Client: A lysine on one of the target's helices meets both an aromatic ring and acidic side chains from my nanobody. The target is a bacterial helix-turn-helix domain protein.

Target sequence: MLETLLQQQTIKDFYEIEEFAALVGKAKFTVREWARLGRIQAQKRRSGRGAHAEWVISHAEYERFQREGLLPCPCASVKR

Starting nanobody: EVQLVESGGGLVQAGGSLRLSCVASGITLANKYIAWYRQPPGNERDWVATIFRSILGYADSVKGRFTVSRDNAKNTLYLQMNSLEPEDTATYYCWDDDNEIWGQGTLVTVSS

Consultant: That lysine is target K28, numbering each chain sequentially rather than by an antibody scheme. All structures here are modelled, and every verdict on binding is a prediction drawn from them, not a measurement. Each trial is compared with the reference, the best design so far.

Client: The first trial is I55L, in CDR2. The isoleucine rests against target Y15, E19 and L23.

Consultant: It is predicted to impair binding, and the variant has no reliable placement on the target. Leucine is similarly hydrophobic but branches farther from the backbone, so shape probably matters here.

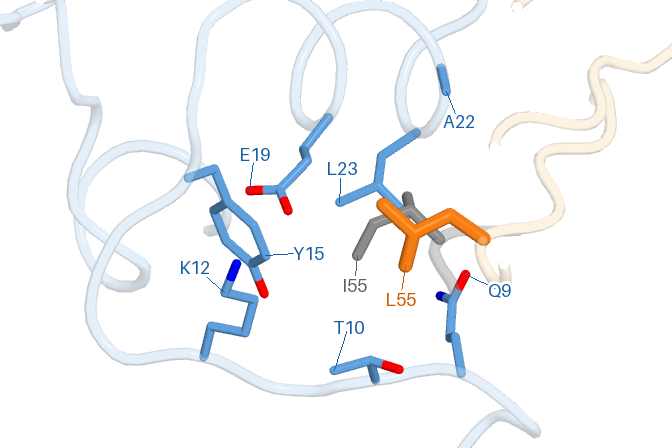
I55L, with the old side chain gray, the new one orange and target residues, including Y15, E19 and L23, blue. Dashes in these pictures mark polar contacts in a single prediction; the discussion ignores those that don't recur across predictions.

Client: What about Y33S in CDR1? The tyrosine lies against target A21, A22 and K28, and hydrogen bonds to the backbone of A21 and K26.

Consultant: Predicted affinity is far lower, with no dependable bound arrangement. Serine keeps a hydroxyl but is probably much too short to cover the surface under the ring.

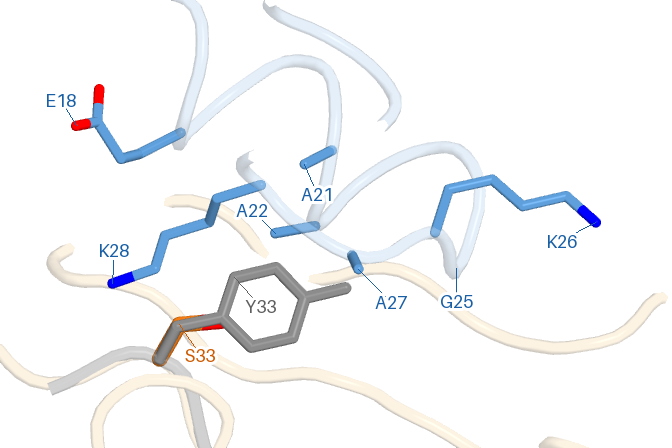
Y33S laid onto the earlier design's pose, near target A21, A22, K26 and K28.

Client: In CDR3, D97 leans on target K28 and forms a salt bridge with it. What does D97N do?

Consultant: It is computed to be about neutral, so the reference stays. Asparagine only grazes target E18, A27 and K28, and binder Y33 loses its contact with K28. The bridge may be worth little, perhaps because binder D98 also pairs with that lysine.

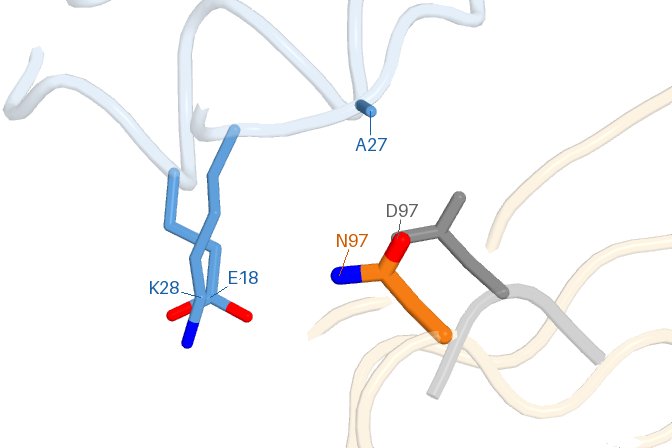
D97N beside target E18, A27 and K28.

Client: And L56G in CDR2? The leucine touches target Q7, and its backbone hydrogen bonds to Q9.

Consultant: That swap is strongly disfavored by the calculation, and the nanobody's position becomes uncertain. Glycine removes the side chain and frees the backbone, either of which could unsettle the loop.

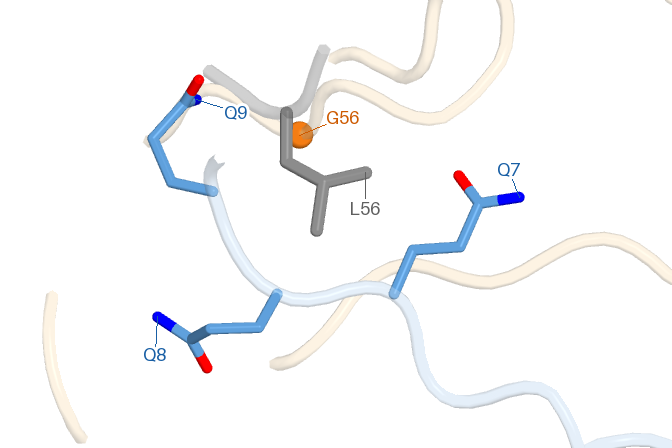
L56G laid onto the earlier design's pose, with target Q7, Q8 and Q9.

Client: Nearby, binder S54 only brushes target Q8 and T10. How does S54Q fare?

Consultant: Predicted affinity is essentially unchanged, and serine stays. Glutamine hydrogen bonds to target T10, and their backbones bond as well. Such bonds may merely replace those made with water, leaving little net gain.

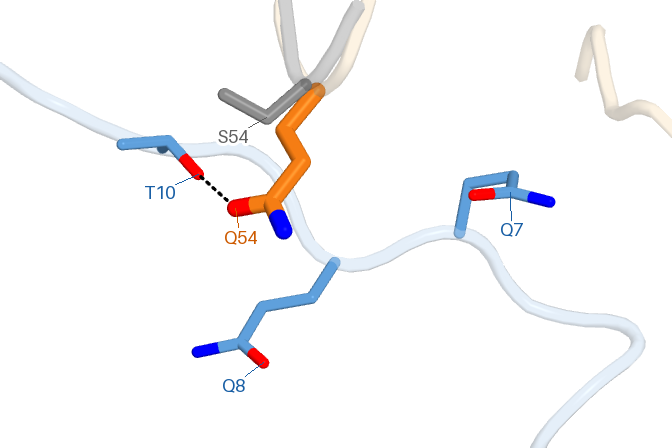
S54Q with target Q7, Q8 and T10.

Client: F52, also in CDR2, lies against target E18 and E19. What happens with F52H?

Consultant: It is computed to be unfavorable, and no trustworthy pose emerges. Glutamates have nonpolar stems beneath their charged tips, and phenylalanine probably covers these better than the smaller, more polar histidine.

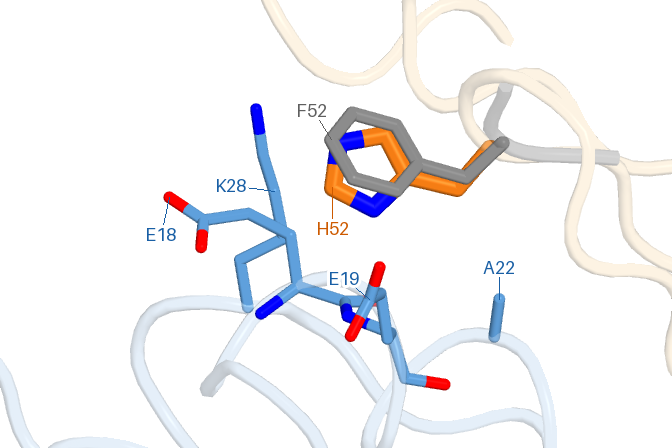
F52H laid onto the earlier design's pose, near target E18, E19 and A22.

Client: Suppose binder I55, against target Y15, E19 and L23, takes the swap I55N.

Consultant: That is predicted to impair binding severely, leaving no clear docking arrangement. Asparagine's amide would presumably give up water beside the target's leucine without finding good partners in return.

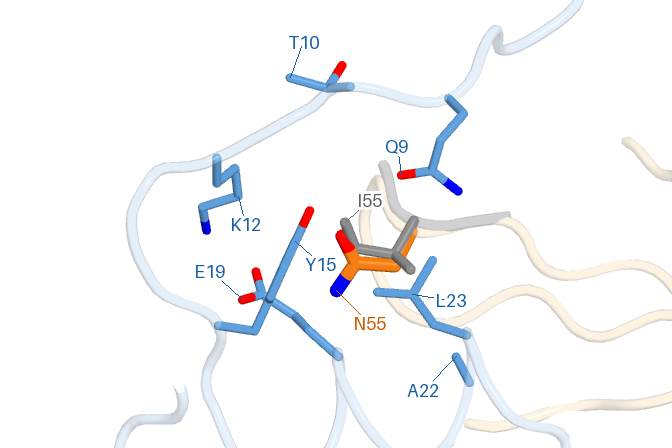
I55N laid onto the earlier design's pose, among target Y15, E19 and L23.

Client: What of Y33F? The binder's tyrosine has its ring on target A21, A22 and K28, and those hydrogen bonds to the A21 and K26 backbone.

Consultant: It is predicted to improve binding and becomes the reference. Phenylalanine keeps the ring contacts and gives up the hydrogen bonds. Taken with serine, this suggests that the ring is what counts, and that the hydroxyl costs more to bury or accommodate than it repays.

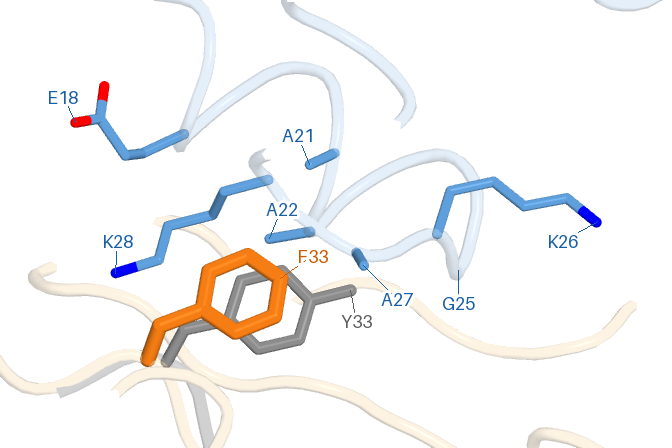
Y33F with target A21, A22, K26 and K28.

Client: With F33 in place, how about T50A? This CDR2 threonine touches target A22.

Consultant: Predicted affinity is much lower, and the complex cannot be placed with confidence. Target alanine offers only a methyl group, so the binder may need threonine's bulk to reach it. Threonine could also support the shape of CDR2.

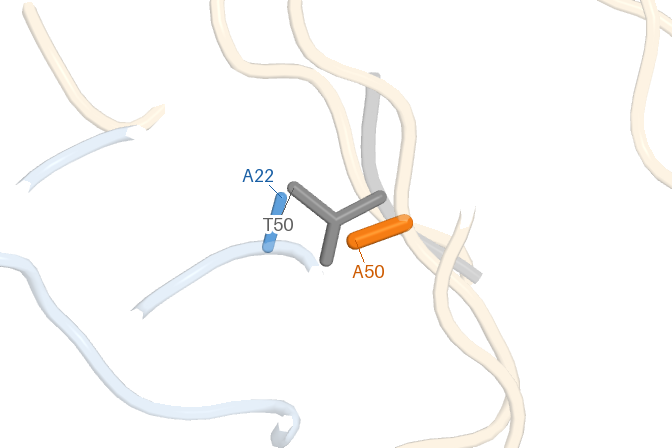
T50A opposite target A22.

Client: In this reference, binder I55 contacts target E19 and L23. What does I55V give?

Consultant: The calculation is about indifferent, so isoleucine stays. Valine touches the same residues. Like isoleucine, and unlike leucine or asparagine, it branches at the first side-chain carbon, which suggests that this spot suits a beta-branched hydrophobic residue.

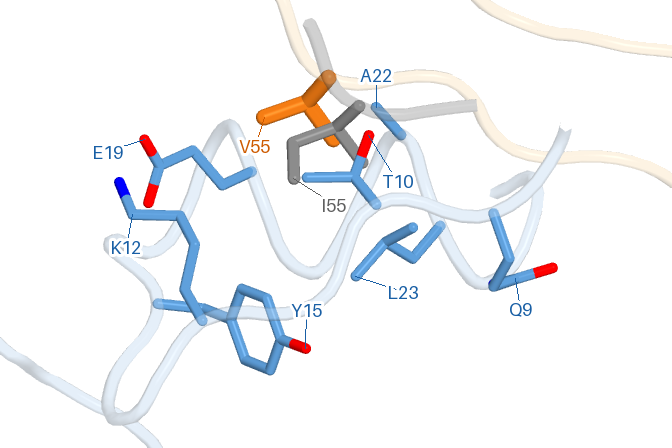
I55V near target T10, E19 and L23.

Client: R53 in CDR2 forms a salt bridge with target E16. And R53K?

Consultant: Predicted binding is about the same, and arginine is retained. Lysine makes no lasting contact with the target, so that particular bridge seems dispensable, at least while a positive charge remains nearby.

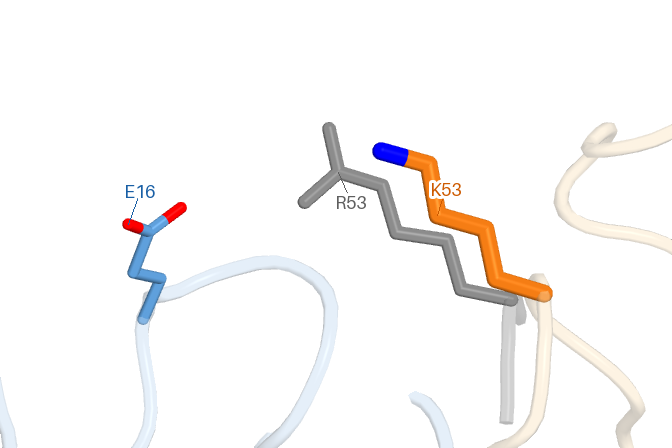
R53K beside target E16.

Client: How does D97E do? In the current reference, the binder's aspartate sits against target A27 and K28.

Consultant: It is favored by the calculation, making Y33F/D97E the reference. Glutamate keeps those contacts and adds hydrogen bonds to the backbone of target K28 and F29. Its extra methylene probably lets the carboxylate reach exposed amide groups at the start of that helix, a natural home for negative charge.

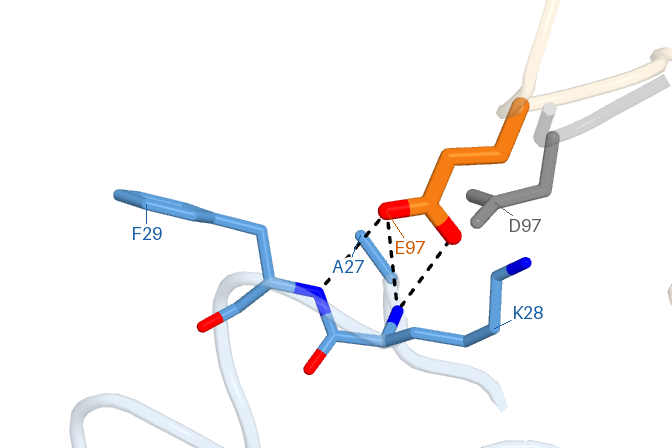
D97E with target A27, K28 and F29.

Client: Then consider E97Y, replacing the glutamate that touches target A27 and K28 and bonds to the K28 and F29 backbone.

Consultant: It is computed to be highly unfavorable, with no credible bound pose. Tyrosine lacks the carboxylate that suits those amides, and its ring may be too bulky for the space.

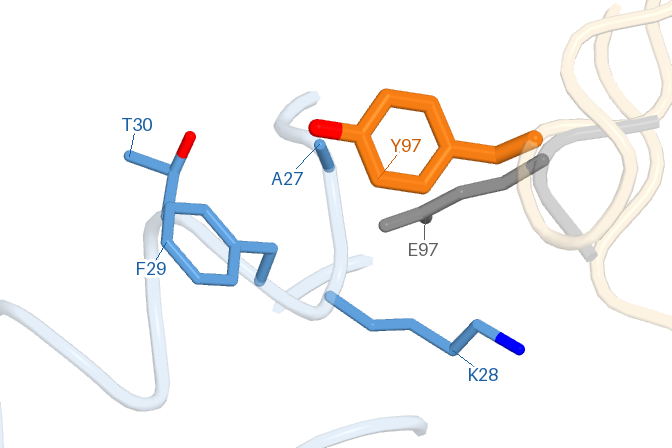
E97Y laid onto the earlier design's pose, near target A27, K28, F29 and T30.

Client: Binder F33 now lies against target E18, A21, A22 and K28. What does F33Y do with E97 present?

Consultant: Predicted affinity is far lower, so phenylalanine stays. Tyrosine regains its hydrogen bonds to the target A21 and K26 backbone and still touches A21, A22 and K28, but not E18. The hydroxyl may hold the ring in a less useful position. Phenylalanine is preferred with either acidic residue at binder position 97.

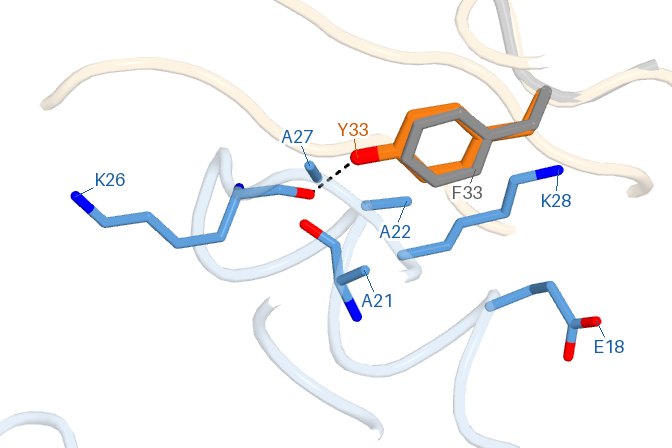
F33Y among target E18, A21, A22, K26 and K28.

Client: D98 in CDR3 makes a salt bridge with target K28. What follows from D98L?

Consultant: It is strongly disfavored by the calculation. Leucine finds no stable contact, and the nanobody shifts. Binder F33 loses target K28, while binder E97 loses A27 and its bond to the K28 backbone. Binder S54 gains a hydrogen bond to target T10, and binder I55 reaches Y15, but these do not compensate. The aspartate probably anchors this side of the interface.

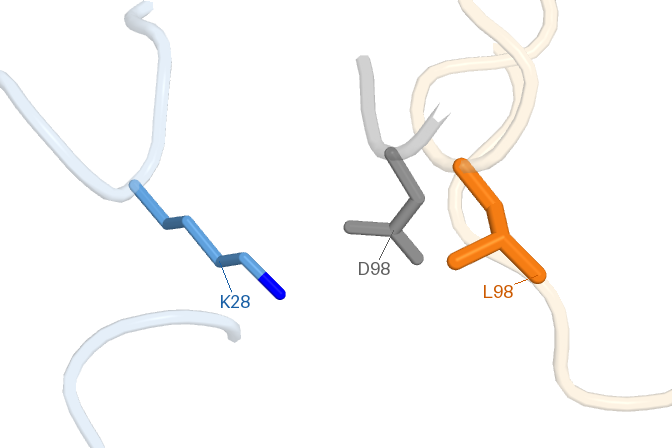
D98L beside target K28.

Client: And R53V, at the binder arginine that pairs with target E16?

Consultant: It is predicted to impair binding, so the reference stands. Valine has no persistent target contact, but neither does the tolerated lysine, so contacts alone don't explain the difference. Longer-range attraction to this acidic patch may matter, or valine may suit the loop poorly.

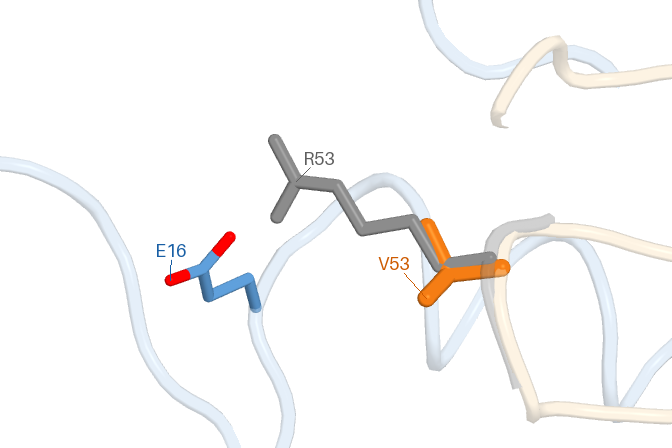
R53V beside target E16.

Client: Which design comes out best overall?

Consultant: Y33F/D97E. Its predicted affinity is far higher than that of the starting nanobody, although confidence in the modelled interface is only moderate.

Final sequence: EVQLVESGGGLVQAGGSLRLSCVASGITLANKFIAWYRQPPGNERDWVATIFRSILGYADSVKGRFTVSRDNAKNTLYLQMNSLEPEDTATYYCWDEDNEIWGQGTLVTVSS

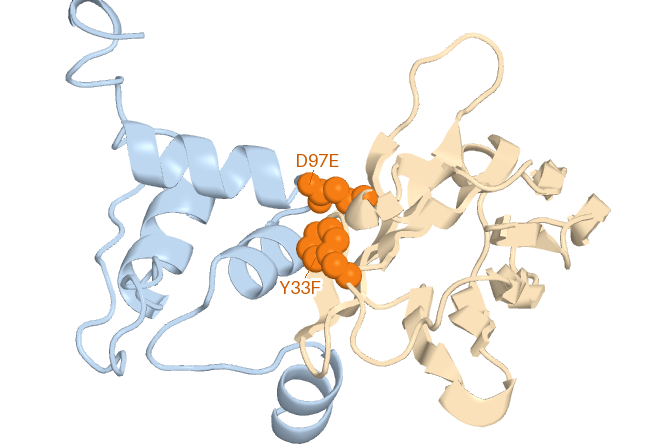
The whole final complex, with the target pale blue, the binder pale orange and the Y33F/D97E side chains as orange spheres.

Client: So what does this target want from a binder?

Consultant: The predictions favor surrounding target K28 with a ring and well-placed acids. On the binder, that means phenylalanine at 33 lying across target A21 and A22, glutamate at 97 reaching the K28 and F29 backbone, and aspartate at 98 pairing with the lysine's charge.

In CDR2, they favor threonine at 50, a nonpolar ring at 52, a positive side chain at 53, and isoleucine or valine at 55. Position 54 accepts serine or glutamine. Leucine is much preferred to glycine at 56, though its direct contacts are not evident in the final model. Binder W47 rests on target V24 and G25, and binder W95 on target A27, but no trial tests either.

The predictions argue against shrinking binder positions 33, 50 or 56, putting a hydroxyl on the ring at 33, using histidine at 52, or placing leucine or asparagine at 55. They also disfavor trading the charges at 53, 97 and 98 for the hydrophobic or aromatic residues tried. Added hydrogen bonds are no guarantee: they accompany a predicted gain at 97, no change at 54 and a loss at 33.